User: What surface of the target does this nanobody cover? The target is transcription factor E from Thermoproteota.

Target sequence: MEQLYTFIERLYGPETREVLRILYESGQELTEEQMAEKTGLKFNVIRRALNKLMESGFVIYRKQRDPDTGRLIFYWRVNFENLRPALVARKKAVIEKLRLRLEYERDNIFYTCPTDGLRFTFDEAMEYGMICPRCGSPLEPDERQEQIVSILEEVIQKLEEEIAKEERRG

Starting nanobody: QVQLVQSGGGLVQAGGSLRLSCAASVRIDDLFEMGWYRQAPGKQRELVADIYAYDGPYYADSGKGRFTISRDNAKNTVYLQMNRLKPEDTAVYYCHADFYDSDDDDAWGQGTQVTVSS

A model of the two together, with the target as the first chain:
Amino acid sequence: MEQLYTFIERLYGPETREVLRILYESGQELTEEQMAEKTGLKFNVIRRALNKLMESGFVIYRKQRDPDTGRLIFYWRVNFENLRPALVARKKAVIEKLRLRLEYERDNIFYTCPTDGLRFTFDEAMEYGMICPRCGSPLEPDERQEQIVSILEEVIQKLEEEIAKEERRG
Amino acid sequence: QVQLVQSGGGLVQAGGSLRLSCAASVRIDDLFEMGWYRQAPGKQRELVADIYAYDGPYYADSGKGRFTISRDNAKNTVYLQMNRLKPEDTAVYYCHADFYDSDDDDAWGQGTQVTVSS
């Protein structure tokens, strides 16, 4: 569970991790009101967290129509049967996006404006005569590209190692 | 203090279509529920359609298959598309929002007259 909480916090933030945590630790279904009482979070924060967790497959709900008001009541719980598969699937989706960004970084040469920080591909920079179209400063080779590629590779490798561990556990 | 401002409505011949709009003063994806009610003369207000933060839409039998509720989060607006209108659809239509927040108060739009002539 600690690895799941760390991943959820990095991807969706600490409030979403907290909603997942109280659902997991309560061992029962909770309404938004009960989650608000247990966490101190506002209802709209809880709603956004639940949507993210549901879309990723970590939580599910059942519904019941309130006979007094006619409105739906939602009872949320952790999707225990799907926790590990959902975690693996979500990590794979993140890797896919990171690989697309990595390919973009590797397939281009970048230039930046030292004055305003705007970033251009080589083709764009050539179209502007190696001059920033906003401020007129000479464009310089992007110094961050090598670091960006290294970080993307490191994050992808770490996620792949985590997936391999999860898949061995079954 | 959620405020709902309705637009659309008016007079239409049977078989025609109308789209009602309801603009909210807050982000509609932060609300628990939004919906449409109607009240015909001498009748009680009845649910037409609603949509929840997590689930929906839902339709009353009277408009099922003819009416569509939708939302545009960029405009903070909920719509009711009404097709194949019948004289019995004549009513004042009200937008409703439930924001299930600290005060538990509902919000209602001002009402929009829909009149369907034969």

Model: It covers a helix carrying the target's Arg47, Arg48 and Asn51, and neighboring strands carrying Tyr61, Lys63, Arg71, Leu72, Phe74 and Trp76, a mix of positive charges and nonpolar patches. All structures and binding effects here are computed predictions, not measurements. Numbering runs sequentially along each chain, without an antibody scheme.

User: The first trial puts leucine in place of Phe32, a CDR1 residue touching the target's Glu32, Arg47 and Phe74. How does predicted affinity change?

Model: Predicted affinity holds about steady, and the starting design remains the baseline. Leucine keeps only the Arg47 contact, suggesting that the ring's other contacts add little.

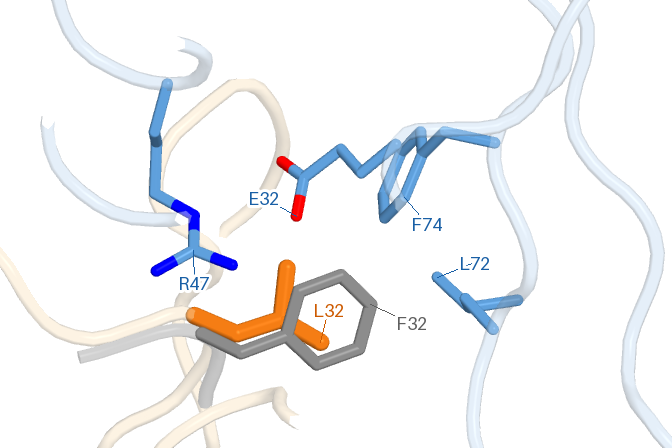
Leucine (orange) in place of Phe32 (gray), with the target's Glu32, Arg47, Leu72 and Phe74 (blue). The close-ups each come from a single predicted structure, whose polar contacts are dashed; the description keeps to bonds found in a majority of the models.

User: Tyr54 in CDR2 hydrogen-bonds to the target's Glu32 and lies against Arg47, Asn51, Phe74 and Trp76. How would arginine in place of Tyr54 change the interaction?

Model: It would weaken it greatly in the prediction, leaving no reliable binding arrangement. A flexible, positive side chain probably suits a partly aromatic pocket beside Arg47 poorly.

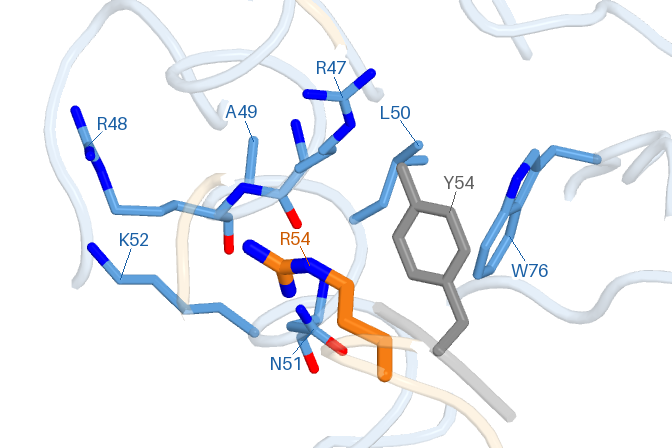
Arginine in place of Tyr54, overlaid on the baseline pose, near the target's Arg47, Asn51 and Trp76.

User: Tyr52, also in CDR2, touches the target's Arg71, Leu72 and Phe74 and hydrogen-bonds to the Leu72 backbone. Would histidine in place of Tyr52 make binding worse or better?

Model: Far worse, as predicted, and the binder's placement becomes uncertain. The smaller, more polar ring may be unable both to cover the nonpolar patch and to reach that backbone.

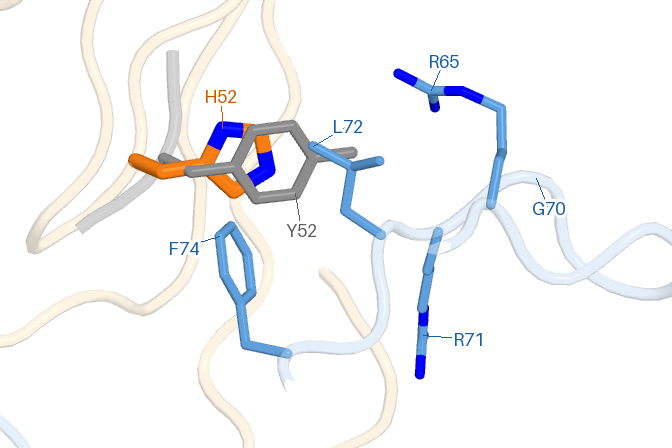
Histidine in place of Tyr52, with the target's Arg71, Leu72 and Phe74.

User: Describe the effect of leucine in place of Tyr54, the ring between the target's Arg47, Phe74 and Trp76.

Model: Predicted affinity falls sharply, with no trustworthy complex. Nonpolar character alone seems insufficient here, perhaps because leucine lacks a broad, flat face.

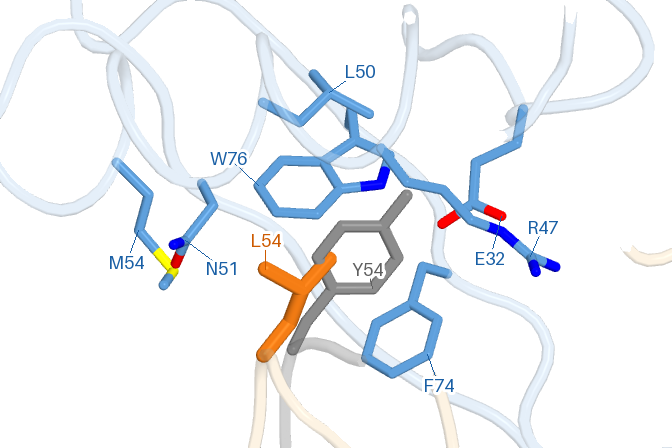
Leucine in place of Tyr54, with the target's Glu32, Arg47, Phe74 and Trp76.

User: How would phenylalanine in place of Tyr54, together with serine in place of Phe99, change the interaction? Tyr54 bonds to the target's Glu32, while Phe99 in CDR3 only grazes Arg47.

Model: They would be expected to weaken it, so neither is kept. Phe54 stays in the pocket and meets the target's Met54, but loses the Glu32 hydrogen bond and the Asn51 contact. Ser99 makes no lasting contact. Either replacement could be responsible.

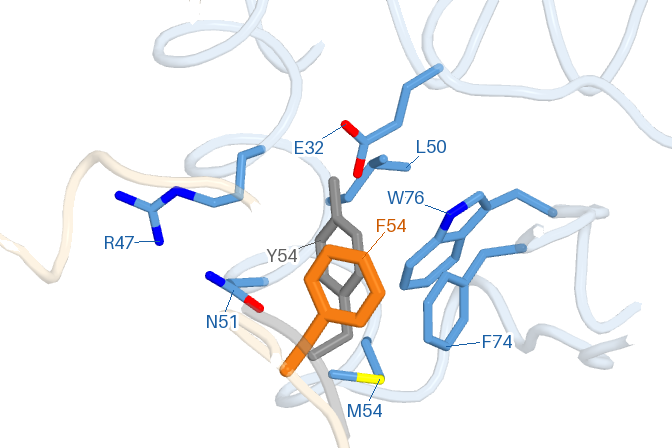
Phenylalanine in place of Tyr54, with the target's Glu32, Met54, Phe74 and Trp76.

User: Tyr100 in CDR3 rests against the target's Phe43. Would phenylalanine in place of Tyr100 be worse or better?

Model: Better, by prediction, and this becomes the baseline. The ring now lies against the target's Arg47 and Arg48. Without its hydroxyl, it may settle more easily along their long side chains. The gain comes even though binder Asp30 loses its contact with the target's Asn44, and binder Phe32 its contacts with Glu32 and Phe74.

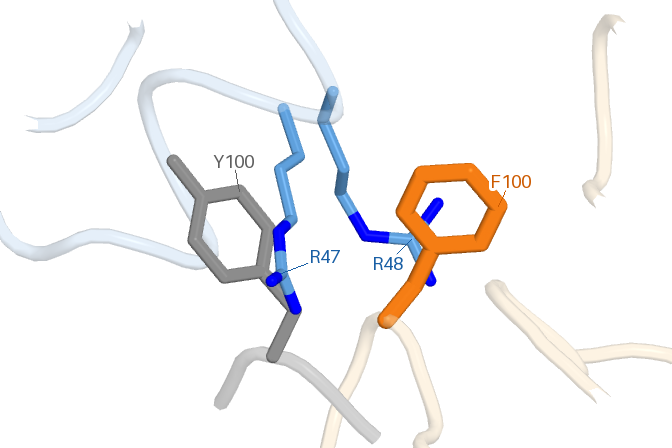
Phenylalanine in place of Tyr100, with the old binder overlaid on the new pose, beside the target's Arg47 and Arg48.

User: In this baseline, binder Asp50 forms a salt bridge with the target's Arg65. Tyr54 touches the target's Met54, Tyr61, Phe74 and Trp76, bonding to Glu32 and, through its backbone, Tyr61. What follows from glutamate in place of Asp50 plus alanine in place of Tyr54?

Model: Predicted affinity falls steeply, and no dependable pose emerges. Removing the ring probably empties the pocket, as the earlier results at binder position 54 would suggest, but the longer acid's effect cannot be separated out.

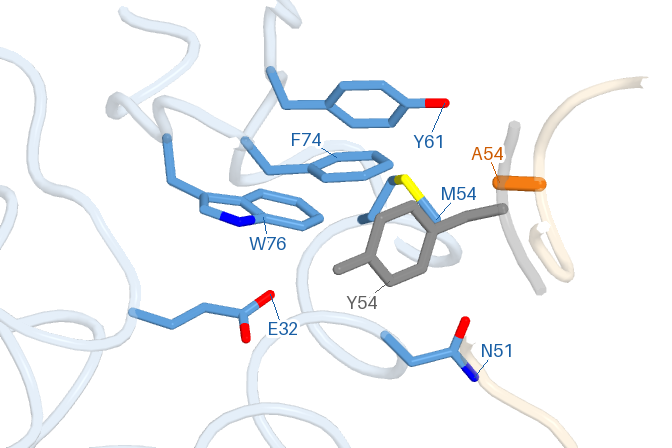
Alanine in place of Tyr54, with the target's Met54, Tyr61, Phe74 and Trp76.

User: How would arginine in place of Tyr52 change things? The tyrosine still covers the target's Leu72 and Phe74 and bonds to the Leu72 backbone.

Model: It would greatly weaken predicted binding, leaving the pose unresolved. Arginine can donate hydrogen bonds, but it probably fits the nonpolar patch poorly and brings positive charge near the target's Arg65 and Arg71.

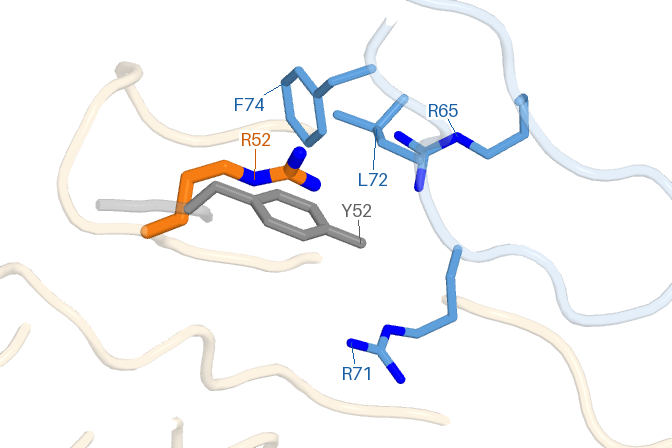
Arginine in place of Tyr52, overlaid on the baseline pose, near the target's Arg65, Arg71, Leu72 and Phe74.

User: Binder Phe32 now touches just the target's Arg47. Would glutamine in place of Phe32 be worse or better?

Model: Worse, in the prediction. Glutamine still touches Arg47, but the binder shifts. Its Phe100 moves from Arg47 toward the target's Phe43, Asp50 loses its bridge to Arg65, and His96 leaves Arg71, although Phe99 gains a backbone hydrogen bond to Arg47. Since leucine is tolerated in the starting design, a largely nonpolar side chain here may help hold the pose.

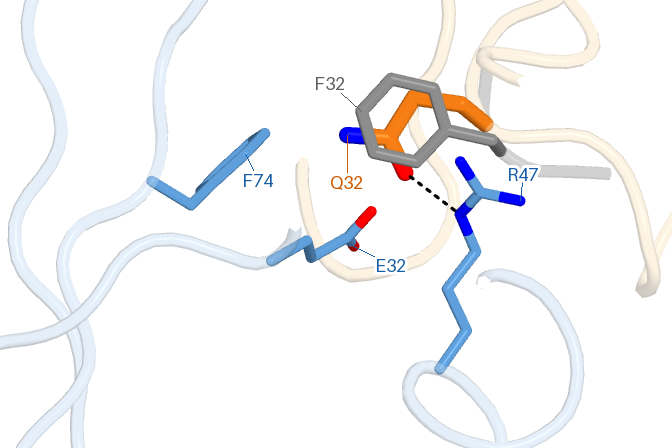
Glutamine in place of Phe32, with the old binder overlaid on the new pose, near the target's Glu32, Arg47 and Phe74.

User: Describe the effect of isoleucine in place of Tyr52, the residue lying over the target's Leu72 and Phe74.

Model: Predicted affinity drops a long way, with no convincing placement. Isoleucine is nonpolar, but its side chain cannot bond to the Leu72 backbone. Taken with histidine and arginine, this suggests that the site needs tyrosine's combination of ring, reach and hydroxyl.

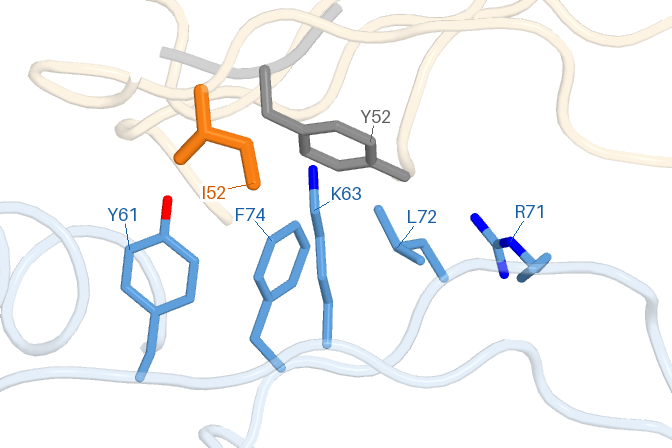
Isoleucine in place of Tyr52, with the target's Arg71, Leu72 and Phe74.

User: Ser102 in CDR3 has no consistent contact with the target. How would aspartate in place of Ser102 change the interaction?

Model: It would weaken it, as modelled. Aspartate finds no steady partner either. Elsewhere, binder Asp30, Phe32 and Tyr52 gain contacts with the target's Arg47, Phe74 and Arg71, respectively, so the contacts do not explain the decline.

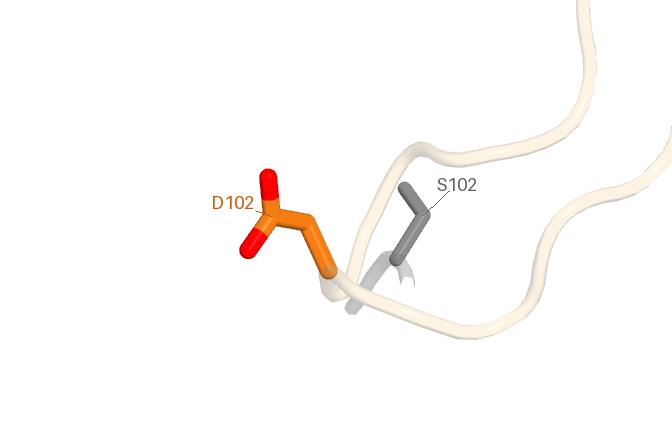
Aspartate in place of Ser102, with the old binder overlaid on the new pose and no target residue close enough to be drawn.

User: Would tryptophan in place of Tyr54 be worse or better? The tyrosine bonds to the target's Glu32 and sits against Met54, Tyr61, Phe74 and Trp76.

Model: Better, according to the prediction, and it joins Phe100 in the baseline. Trp54 gives up the Glu32 bond but keeps the other contacts, reaches the target's Arg47 and Leu50, and hydrogen-bonds to Asn51. Binder Phe100 also gains contact with Asn51. The larger ring system probably fills the space between helix and strands more completely.

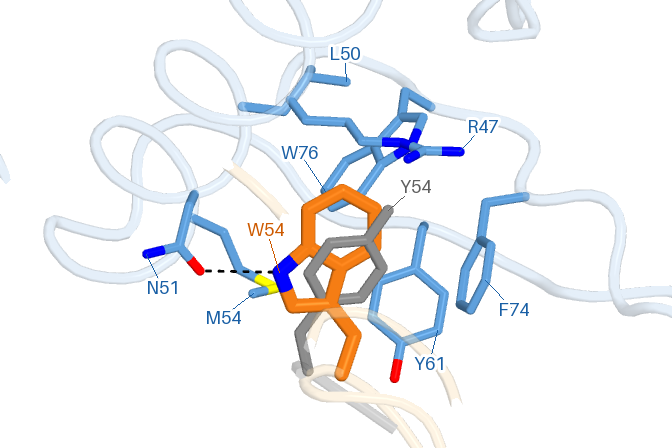
Tryptophan in place of Tyr54, with the target's Arg47, Leu50, Asn51, Met54, Tyr61, Phe74 and Trp76.

User: Asp103 in CDR3 forms a salt bridge with the target's Lys42 and a hydrogen bond with Asn44. What does tryptophan in place of Asp103 do?

Model: Predicted affinity falls. The new ring touches the target's Phe43, but both polar links disappear, and binder Trp54 loses some contact with Tyr61. The added nonpolar contact apparently does not repay those losses.

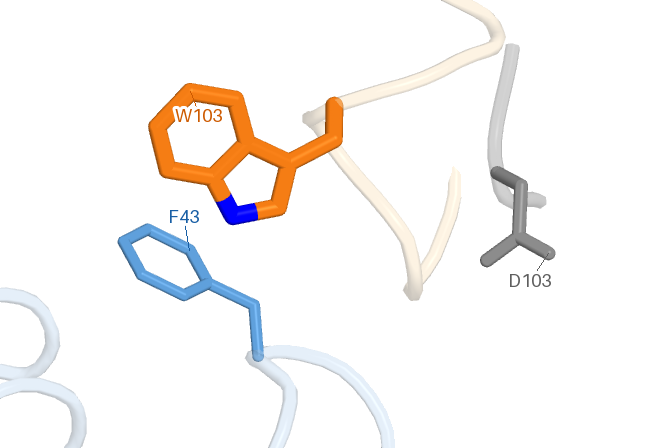
Tryptophan in place of Asp103, with the old binder overlaid on the new pose, beside the target's Phe43.

User: How would phenylalanine in place of Trp54, plus tryptophan in place of Asp106, change the interaction? Trp54 spans the pocket, and Asp106 in CDR3 forms a salt bridge with the target's Arg71.

Model: The pair would weaken predicted binding. Phe54 keeps the target's Met54, Tyr61, Phe74 and Trp76 but loses Arg47, Leu50 and Asn51, while Trp106 only brushes Arg71. Binder Tyr58 moves from the target's Arg65 to Lys63 and Leu72. Both the emptier pocket and the lost charge pair could contribute.

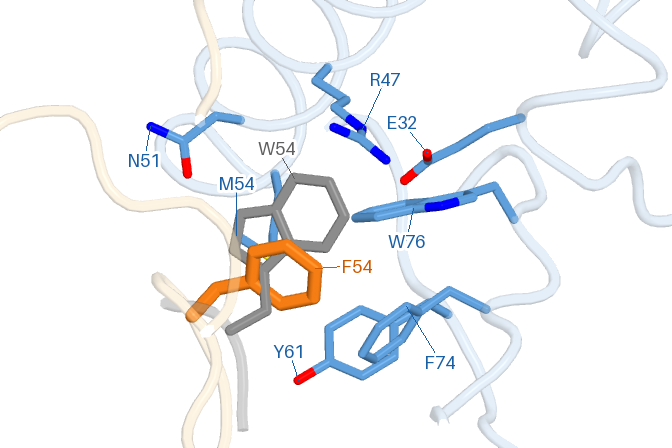
Phenylalanine in place of Trp54, with the target's Arg47, Asn51, Met54, Tyr61, Phe74 and Trp76.

User: Asp50 in CDR2 pairs with the target's Arg65. Would glutamine in place of Asp50 be worse or better?

Model: Worse, in the prediction. The salt bridge becomes a hydrogen bond, and binder Asp103 loses its bridge to the target's Lys42. A neutral amide probably complements Arg65 less well than an acid does.

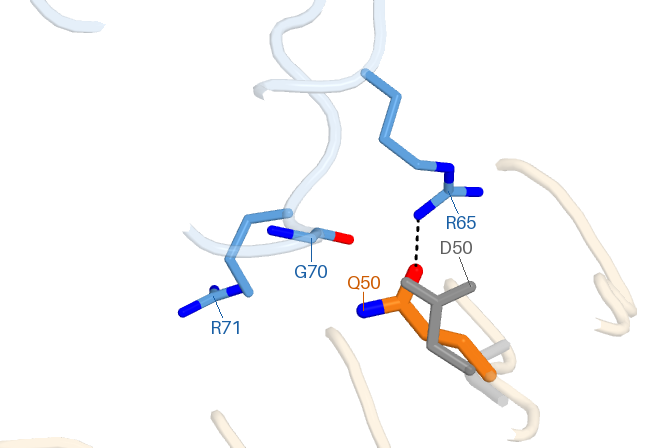
Glutamine in place of Asp50, with the target's Arg65, Gly70 and Arg71.

User: Describe the effect of tyrosine in place of Phe32 together with asparagine in place of Tyr58. Phe32 touches the target's Arg47, and Tyr58 in CDR2 leans on Arg65.

Model: Predicted affinity rises, and both enter the baseline. Tyr32 keeps a ring against Arg47, while Asn58 hydrogen-bonds to the target's Lys63. Binder Glu33 gains contact with Arg71, and the framework's Leu47 with Arg65. Meanwhile, Trp54 loses its Asn51 hydrogen bond and its contact with the target's Met54, and Asp106 loses its bridge to Arg71. The binder may sit better along the strands, but neither replacement can be credited alone.

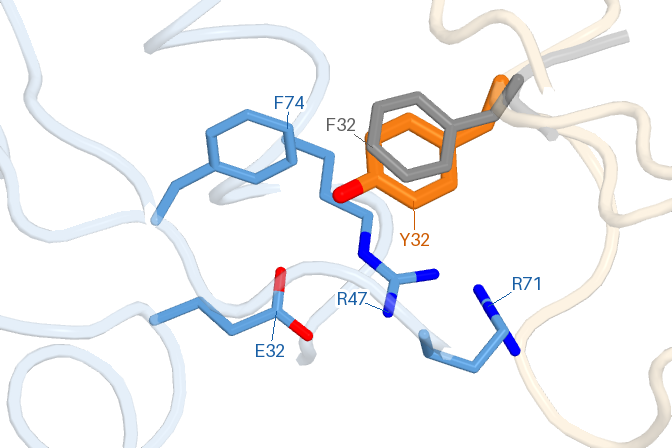
Tyrosine in place of Phe32, with the target's Glu32, Arg47, Arg71 and Phe74.

User: Which design is best overall?

Model: The one carrying Tyr32, Trp54, Asn58 and Phe100. It is predicted to bind far better than the starting nanobody, with a confidently modelled interface.

Final sequence: QVQLVQSGGGLVQAGGSLRLSCAASVRIDDLYEMGWYRQAPGKQRELVADIYAWDGPNYADSGKGRFTISRDNAKNTVYLQMNRLKPEDTAVYYCHADFFDSDDDDAWGQGTQVTVSS

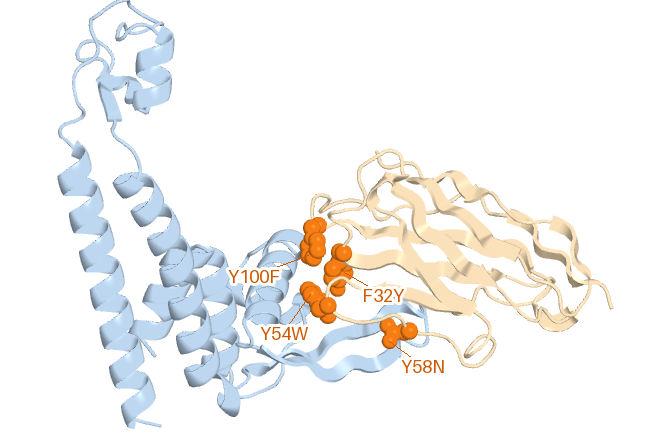
The whole final complex, with the target pale blue, the binder pale orange and the side chains that differ from the start as orange spheres.

User: What does this target want from a binder?

Model: The predictions favor aromatic anchors in CDR2. Binder position 54 does best with tryptophan, lying among the target's Arg47, Leu50, Asn51, Tyr61, Phe74 and Trp76. Position 52 favors tyrosine, covering Leu72 and Phe74 and bonding to the Leu72 backbone. Along the helix, they favor phenylalanine at binder position 100 and a ring or other nonpolar side chain at 32, both against Arg47.

Around these, the favored design meets positive charges with acids: binder Asp30 and Asp101 pair with the target's Arg48, Glu33 with Arg71, Asp98 with Arg47 and Arg71, Asp50 with Arg65, and Asp55 with Lys63, where Asn58 adds a hydrogen bond. Of those acids, only Asp50 is tested by replacement.

The predictions argue against arginine or smaller, nonaromatic side chains at binder positions 52 and 54, histidine at 52, glutamine at 32 or 50, tryptophan at 103, and an unpartnered acid at 102.